The starting design is an antibody Fv modelled against 5-hydroxyisourate hydrolase from Actinomycetes.

Target: MSAVTTHVLDAAQGAPAAGVAVRLETADGTPLADGTPAATGRTDDDGRCRDLGPDRLDAGDYRLTFDTGEYFDQQGTPTFYPQVSITFRIADPGQHHHVPLLLSPFAYSTYRGS

Starting design: VH: QVQLQESGPGLVKPSETLSLTCTVSGGLIDLDYQMYGWIRQPPGKGLEWIGSILLEGILLYNPSLKSRVTISVDTSKNQFSLKMNSMTAADTAVYYCARADFYSKKKKKKPNGGALQYWGQGTLVTVSS VL: QSALTQPPSVSGAPGQRVAISCTGSSANIGAGSYVHWYQQLPRTAPKLLIYGKNNRASGVPDRFSGSQSGTSASLVITGLQPEDEADYFCQSLDGYTIAWVFGTGTKVTVL

Computed backbone of the complex, before any changes:
């Protein structure tokens, strides 16, 4: 189970945002704990990305980037956001970190999940 | 068979705080896939969204009410609640709790669209001195 | 927050066709949000009638249909019946606040 997971809901459609490309990086650009420069994935039919990098990450600052522009382009929906980036802090490497995204074409919201 | 039921006082004095609870039966609250919210309707008038909660705790509030509204969930009691401070006569209305589904195993292949499929019966709250 | 605009009332004789418009903006319907429709009988809670673009909720007769395009939506009742006399509301989501945005409501009167 990856240390970081996400869940993306499309508020305009009232449905999961499936097929959103997601990227996890350290905030300072150093490699992740497994030596890779970034973890990548896509949200599934439930809007979840559960396989996003190593099972354990060092304490530090990280960034999730969501290619929301590509997502809305496939629907023909104009958006203000070519992408969304969320910078967050891991204080306890032993805990799971869930970073949800509620997405619409002209607004988004996030919350530290459990 | 999911049912929502509002409970709370029907009479509130001006300047006091309204507290309402919505009890969910026939299913468990699942904020990963369900959006719960409060809507009010002044007598003879239209529907006004108050606020909602979804996605493991994202809170959204009507900007005109945000300064005096708090929504919370108690998953152990399968309930969610509304508190609204500084009540005035203009707040007299029928208050509804409602639920919209984003996900369902049975509805996975159909867009749900955020439709409010489940409504409580409504509770009239009168603000009077 | 802007409401979706509906005519205050429409009327028709039994068997006739009536249509209820729901006019939004680029911020809600025009941002790709689905429009839903609710029927409200006197002193009752609203009941889901049409969801998504044009799906009927369980038990809703096929004389009810919905459509949406651009920044607007429409509910059509064909073969109007006396029991269709009620208030009707459209609803979508605001793309900026992620708010439930309701229409102003339409009273349908069966003559």
């Amino acid at each position: 189970m990856s240390a970081v997971t996400t869940h993306v809901l499309d508020a305009a459609q009232g449905a999961p945002a499936a097929g959103v490309a997601v990227r996890l990086e350290t905030a300072d650009g150093t490699p992740l704990a497994d030596g890779t420069p970034a973890a990548t994935g896509r949200t599934d039919d439930d809007g979840r990305c559960r396989d996003l990098g190593p099972d354990r990450l060092d304490a530090g600052d990280y960034r999730l980037t969501f290619d929301t522009g590509e997502y809305f382009d496939q629907q023909g929906t104009p958006t203000f956001y070519p992408q969304v980036s969320i910078t967050f802090r891991i204080a306890d490497p032993g805990q799971h970190h869930h970073v949800p995204l509620l997405l619409s074409p002209f607004a988004y919201s996030t919350y530290r999940g459990s | 068979q999911v049912q929502l039921q509002e409970s709370g006082p029907g009479l509130v004095k001006p300047s006091e705080t309204l507290s309402l609870t919505c009890t969910v039966s026939g299913g468990l609250i699942d904020l990963d896939y369900q959006m719960y919210g409060w809507i009010r309707q002044p007598p003879g008038k239209g529907l006004e969204w108050i606020g909602s909660i979804l996605l493991e705790g994202i809170l959204l509030y009507n900007p005109s009410l945000k300064s005096r509204v708090t929504i919370s969930v108690d998953t152990s009691k399968n309930q969610f609640s509304l508190k609204m401070n500084s009540m005035t006569a203009a707040d007299t209305a029928v208050y509804y709790c409602a639920r919209a589904d984003f996900y369902s195993k049975k509805k996975k292949k159909k867009p749900n669209g955020g439709a409010l499929q489940y409504w409580g019966q409504g509770t009239l709250v009168t603000v009077s001195s | 927050q802007s409401a979706l605009t509906q005519p205050p009332s429409v009327s028709g004789a039994p068997g006739q066709r009536v249509a209820i418009s729901c006019t939004g903006s680029s911020a809600n319907i025009g941002a790709g949000s689905y429009v839903h429709w609710y029927q409200q009988l006197p002193r009752t809670a609203p009941k889901l009638l049409i969801y998504g673009k044009n799906n009927r909720a369980s038990g809703v007769p096929d004389r009810f249909s919905g459509s949406q395009s651009g920044t607007s939506a429409s509910l059509v009742i064909t073969g109007l019946q006396p029991e269709d006399e009620a208030d009707y509301f459209c609803q979508s989501l605001d793309g900026y606040t992620i708010a439930w945005v309701f229409g102003t409501g339409t009273k349908v009167t069966v003559l």

Binder residues are marked HC (heavy chain) or LC (light chain), unmarked residues are the target's, and each chain is numbered sequentially. HC Leu54, HC Leu55 and HC Ile58 gather around Leu102, HC Phe102 covers Leu9, and LC Tyr96 rests on Phe106. Every binding outcome here is computed from the interface of a predicted structure, and nothing is measured.

## Mutant 1

HC Tyr33Phe removes the hydroxyl from a CDR-H1 tyrosine that touches His7 and hydrogen-bonds to Arg48. The binder ends up with better predicted binding, and this mutant becomes the template, the design on which replacements build.

The ring keeps His7 and now lies against Pro16, Asp46 and Arg48, while HC Lys106 gains a salt bridge to Asp45. Broader packing seems to outweigh the lost hydrogen bond.

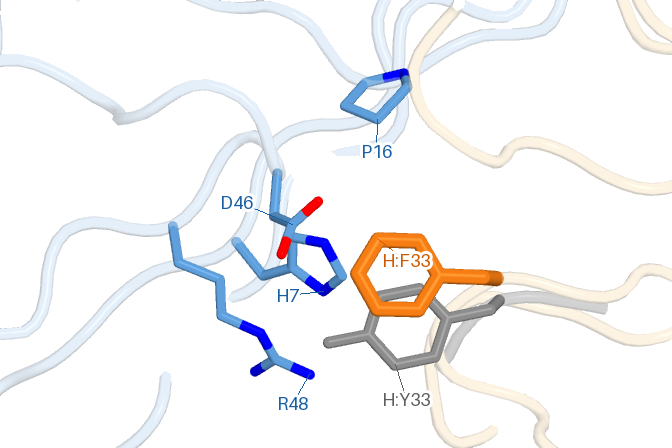
HC Tyr33Phe, old side chain gray and new orange, with target His7, Pro16, Asp46 and Arg48 in blue. The close-ups each come from a single predicted structure, whose polar contacts are dashed; the description keeps to bonds found in a majority of the models.

## Mutant 2

HC Gly114Lys replaces a CDR-H3 glycine that grazes Gly14. Predicted outcome: a large loss of affinity.

The lysine reaches Ala11, but the backbone hydrogen bond of neighboring HC Gly113 shifts from Gly14 to Gln13, and HC Glu56 loses its bond to His98. The loop may need glycine's flexibility here.

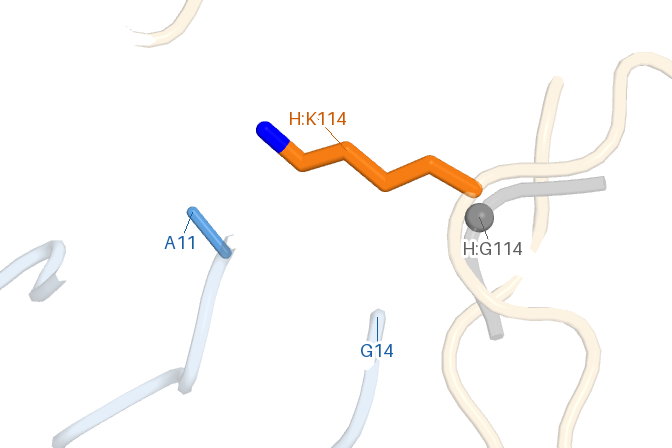
HC Gly114Lys with Ala11 and Gly14.

## Mutant 3

HC Asp101Tyr + HC Lys106Tyr + LC Ile98Trp replaces, respectively, a faint contact with Gly14, the Asp45 salt bridge and packing against Leu102 and Ala107. The outcome is a large predicted loss of binding.

The mutant cannot be placed reliably, so no new contacts explain the result.

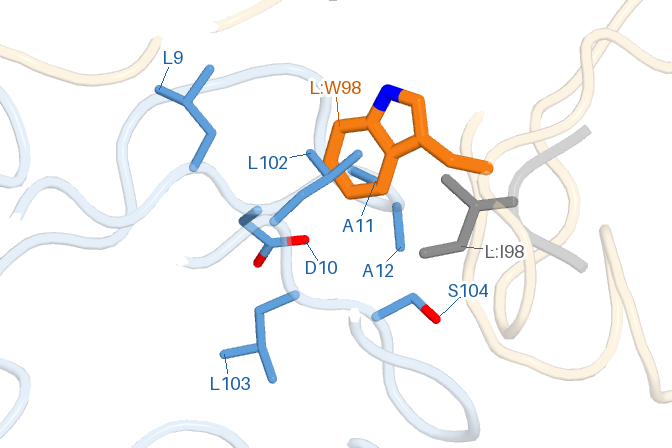
LC Ile98Trp, overlaid on the template's pose, near Ala11, Leu102 and Ser104.

## Mutant 4

HC Phe33Trp + LC Tyr34Trp + LC Gly95Ser enlarges the ring beside His7, a CDR-L1 tyrosine hydrogen-bonded to Gln13, and a CDR-L3 glycine whose backbone bonds to Ser104 and Ala107. In the model, the binder appears to hold the target less tightly.

Both LC positions gain backbone bonds, but LC Trp34 loses the Gln13 hydrogen bond and HC Trp33 touches only Asp46. That reduced packing is one plausible cause.

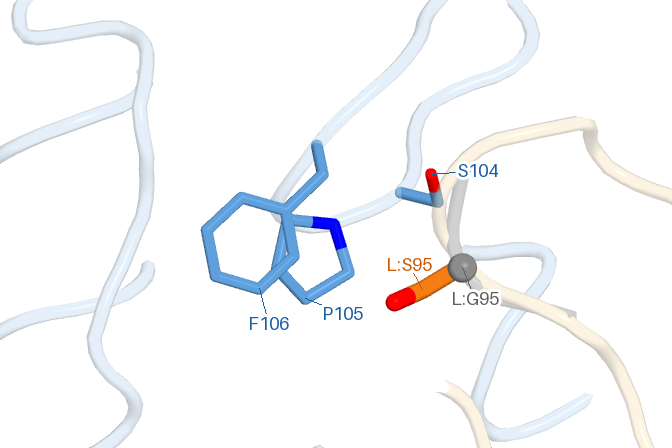
LC Gly95Ser with Ser104, Pro105 and Phe106.

## Mutant 5

LC Ile98Leu moves the branch point of a CDR-L3 side chain touching Leu102 and Ala107. Predicted binding ends up about as before, and the template stays.

Leucine keeps both contacts, suggesting that either aliphatic shape fits.

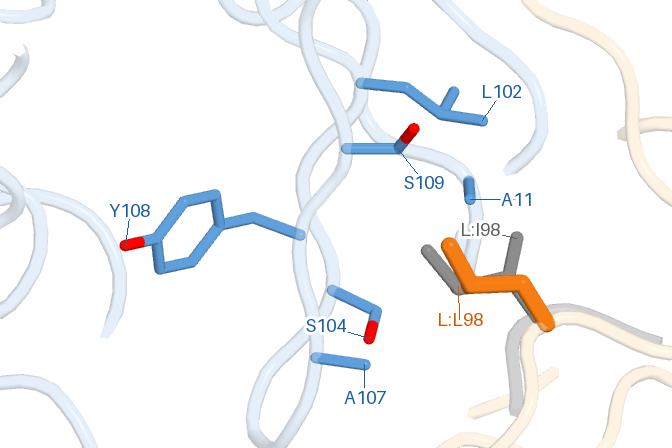
LC Ile98Leu with Leu102, Ala107 and nearby target residues.

## Mutant 6

HC Phe33Trp + LC Tyr34Arg replaces the rings lying against His7 and Gln13, respectively. The prediction is a loss of affinity.

LC Arg34 preserves the Gln13 contacts, but HC Trp33 finds no stable partner, and the Asp45 salt bridge disappears. Tryptophan may be too bulky at HC position 33, though it is never tested alone.

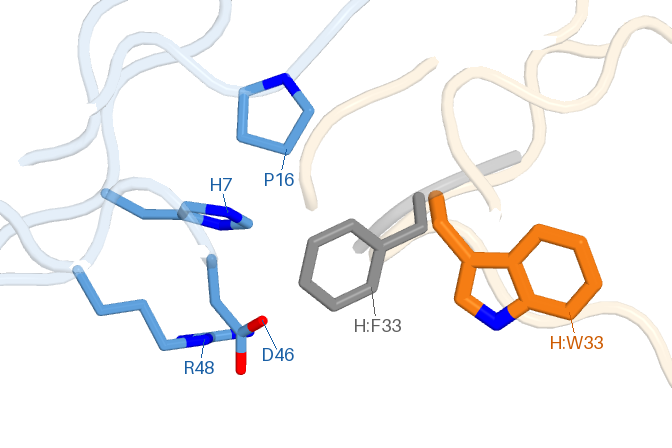
HC Phe33Trp with His7, Pro16, Asp46 and Arg48.

## Mutant 7

HC Ser104Gly + HC Gly113Tyr + LC Tyr34Ser alters a serine skimming Pro16, Asp45 and Asp46, a glycine bonded to Gly14, and the tyrosine on Gln13. The computed outcome is no real change in binding, so the template stands.

HC Tyr113 keeps the Gly14 backbone bond, and HC Gly114 adds another. LC Ser34 gives up Gln13 for a backbone bond to Ala12. Main-chain pairing may compensate for the missing ring.

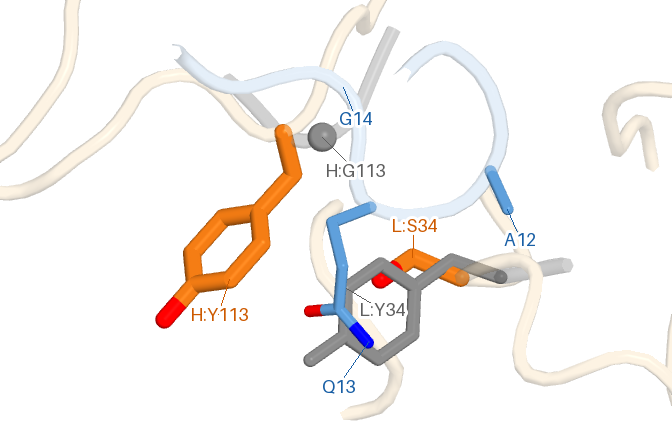
LC Tyr34Ser and HC Gly113Tyr with Ala12, Gln13 and Gly14.

## Mutant 8

HC Lys110Glu + HC Gly113Asn changes a CDR-H3 lysine with no lasting target contact and the glycine bonded to Gly14. With this pair, the binder is predicted to bind more tightly, and the mutant becomes the template.

HC Asn113 hydrogen-bonds to the Gln13 backbone, and LC Ile98 regains contact with Ser104. HC Glu110 stays unengaged, but its reversed charge could matter in this lysine-rich loop, so neither replacement earns sole credit.

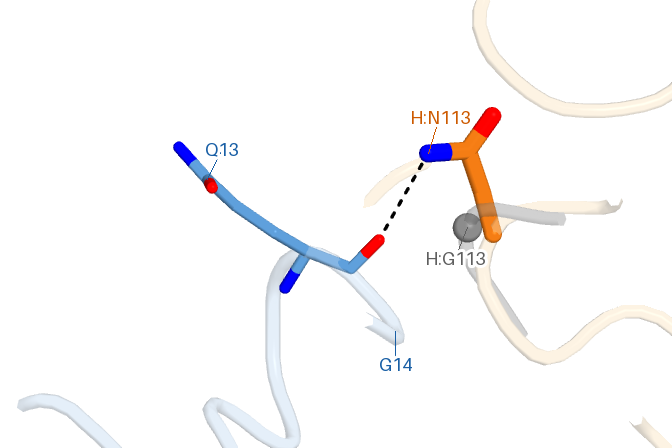
HC Gly113Asn with Gln13 and Gly14.

## Mutant 9

HC Leu54Tyr + HC Asn113Tyr replaces a CDR-H2 leucine on Leu102 and the asparagine bonded to Gln13. The binder ends up with much worse predicted binding.

HC Tyr54 still meets Leu102, but HC Tyr113 loses the hydrogen bond, and HC Phe33 leaves Pro16 and Arg48. Since mutant 7 tolerates HC Tyr113, crowding at HC position 54 or losing the asparagine is a likelier cause than that tyrosine's bulk.

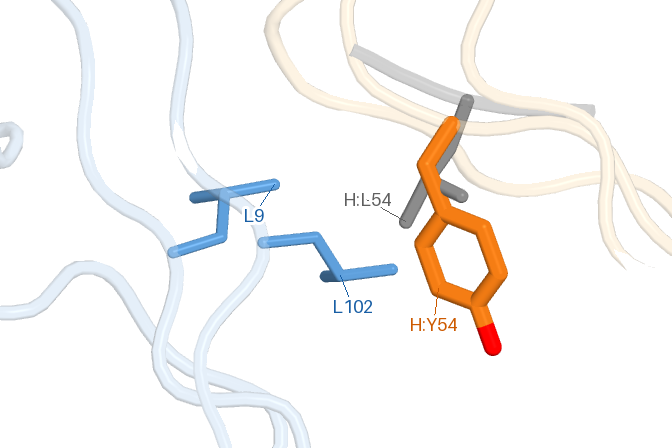
HC Leu54Tyr with Leu9 and Leu102.

## Mutant 10

HC Tyr103Lys + HC Asn112Thr + LC Ile98Leu changes a tyrosine brushing Pro16, an unengaged asparagine, and the isoleucine on Leu102, Ser104, Ala107 and Tyr108. Predicted affinity is essentially unchanged, and the template is kept.

HC Lys103 forms a salt bridge with Asp46, HC Thr112 remains unengaged, and LC Leu98 keeps only Leu102 and Ala107. The new charge pair may offset the lost packing.

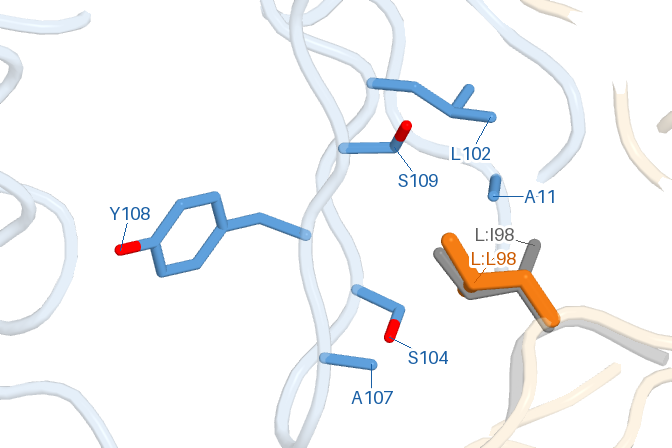
LC Ile98Leu with Leu102, Ser104, Ala107 and Tyr108.

## Mutant 11

HC Asp32Gly + LC Gly95Ala + LC Ile98Leu replaces an aspartate salt-bridged to Arg48, a glycine bonded to Ser104 and Phe106, and the same isoleucine. The outcome is a predicted gain in binding, making this the template.

HC Gly32 only grazes His7 and Leu9, the LC Ala95 backbone bonds to Ser104 and Ala107, and LC Leu98 rests on Ala107 and Tyr108. These contacts do not readily explain the gain, although alanine may steady CDR-L3.

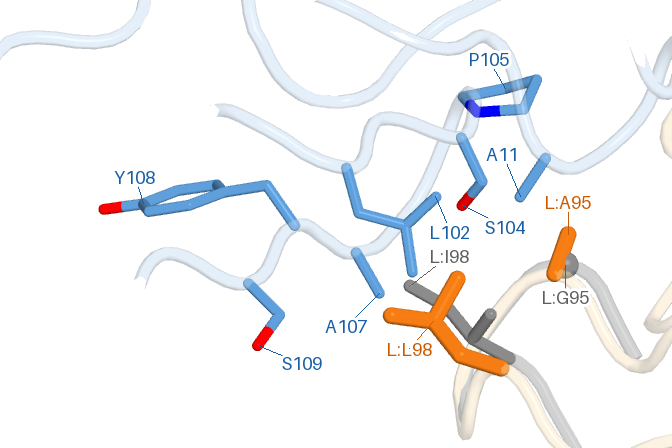
LC Ile98Leu and LC Gly95Ala near Ser104, Ala107 and Tyr108.

## Mutant 12

HC Ile58Leu reshapes a CDR-H2 side chain seated against Leu102, Ser109 and Thr110. With it, the modelled binder appears to bind far less tightly.

The leucine makes no persistent contact, HC Leu60 loses Leu102, HC Phe33 loses Arg48, and HC Lys107 loses its Asp46 salt bridge. Isoleucine's branch near the backbone may help seat the wider interface.

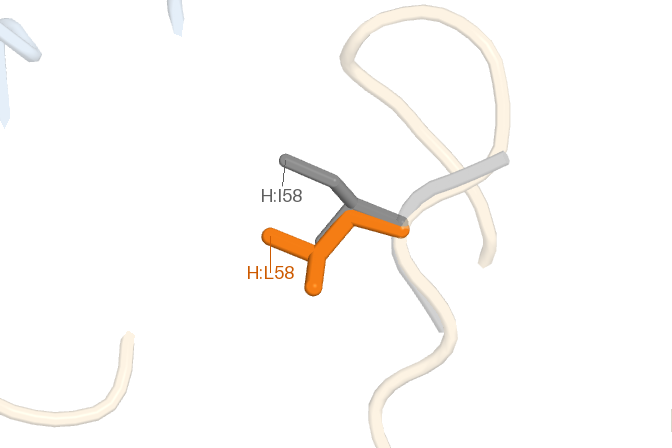
HC Ile58Leu, with the template overlaid on the new pose and no target residue close enough to draw.

## Mutant 13

LC Lys53Asn removes a CDR-L2 charge that has no regular target partner. Predicted binding ends up far worse.

Asparagine has no partner either, so the contacts leave this loss unexplained.

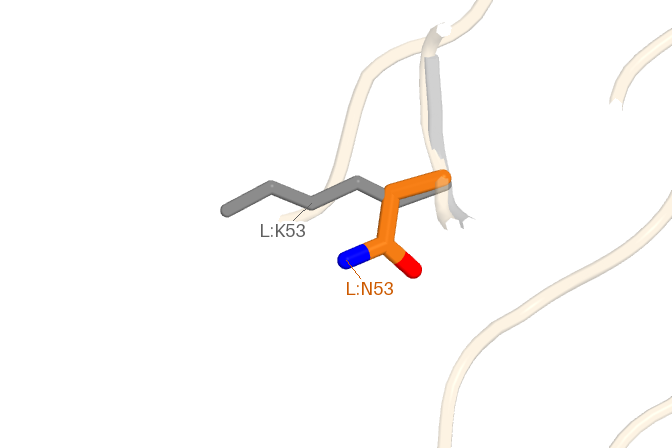
LC Lys53Asn, with the template overlaid on the new pose and no target residue within drawing range.

## Mutant 14

HC Ile58Leu + HC Lys108Pro replaces the isoleucine on Leu102, Ser109 and Thr110 and an unengaged CDR-H3 lysine. Predicted outcome: a large drop in affinity.

This time HC Leu58 touches Leu102, Ser109 and Tyr111, while HC Pro108 stays unengaged and the Asp45 salt bridge breaks. Both HC Leu58 mutants lose the Thr110 contact and HC Phe33's packing on Arg48, suggesting a shared misfit, though proline may also distort its loop.

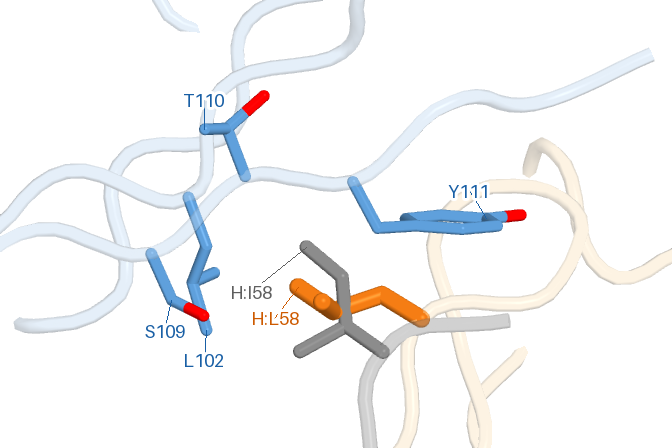
HC Ile58Leu with Leu102, Ser109, Thr110 and Tyr111.

## What the target favors

The best design is mutant 11, predicted to bind far better than the start, with a confidently modelled interface. It carries HC Asp32Gly + HC Tyr33Phe + HC Lys110Glu + HC Gly113Asn + LC Gly95Ala + LC Ile98Leu.

Final design: VH: QVQLQESGPGLVKPSETLSLTCTVSGGLIDLGFQMYGWIRQPPGKGLEWIGSILLEGILLYNPSLKSRVTISVDTSKNQFSLKMNSMTAADTAVYYCARADFYSKKKKKEPNNGALQYWGQGTLVTVSS VL: QSALTQPPSVSGAPGQRVAISCTGSSANIGAGSYVHWYQQLPRTAPKLLIYGKNNRASGVPDRFSGSQSGTSASLVITGLQPEDEADYFCQSLDAYTLAWVFGTGTKVTVL

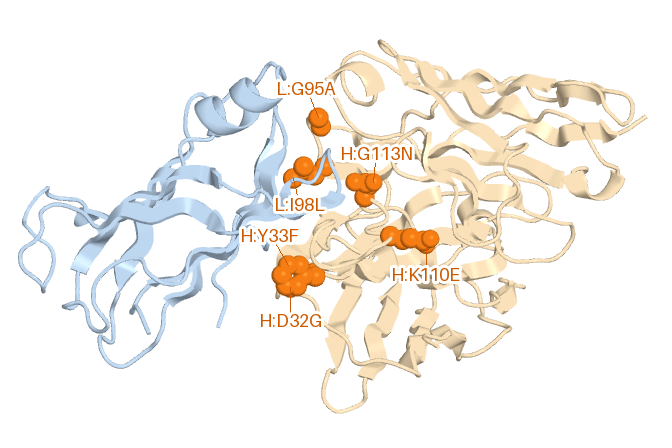
The final complex, target pale blue and binder pale orange, with replaced side chains as orange spheres.

The predictions favor an aliphatic cluster around Leu102, formed by leucines at HC positions 54, 55 and 60 and isoleucine at HC position 58. Aromatic rings flank it: HC Phe102 on Leu9, LC Tyr96 on Phe106, and HC Phe33, the only gain isolated to one replacement, on His7, Pro16, Asp46 and Arg48. LC position 98 accepts isoleucine or leucine.

Compact residues (HC Asn113, HC Gly114 and LC Ala95) hydrogen-bond to the target backbone, while HC Lys106 and HC Lys107 pair with Asp45 and Asp46. The predictions disfavor HC Ile58Leu, HC Gly114Lys and LC Lys53Asn and, less certainly, tryptophan at HC position 33 or tyrosine at HC position 54.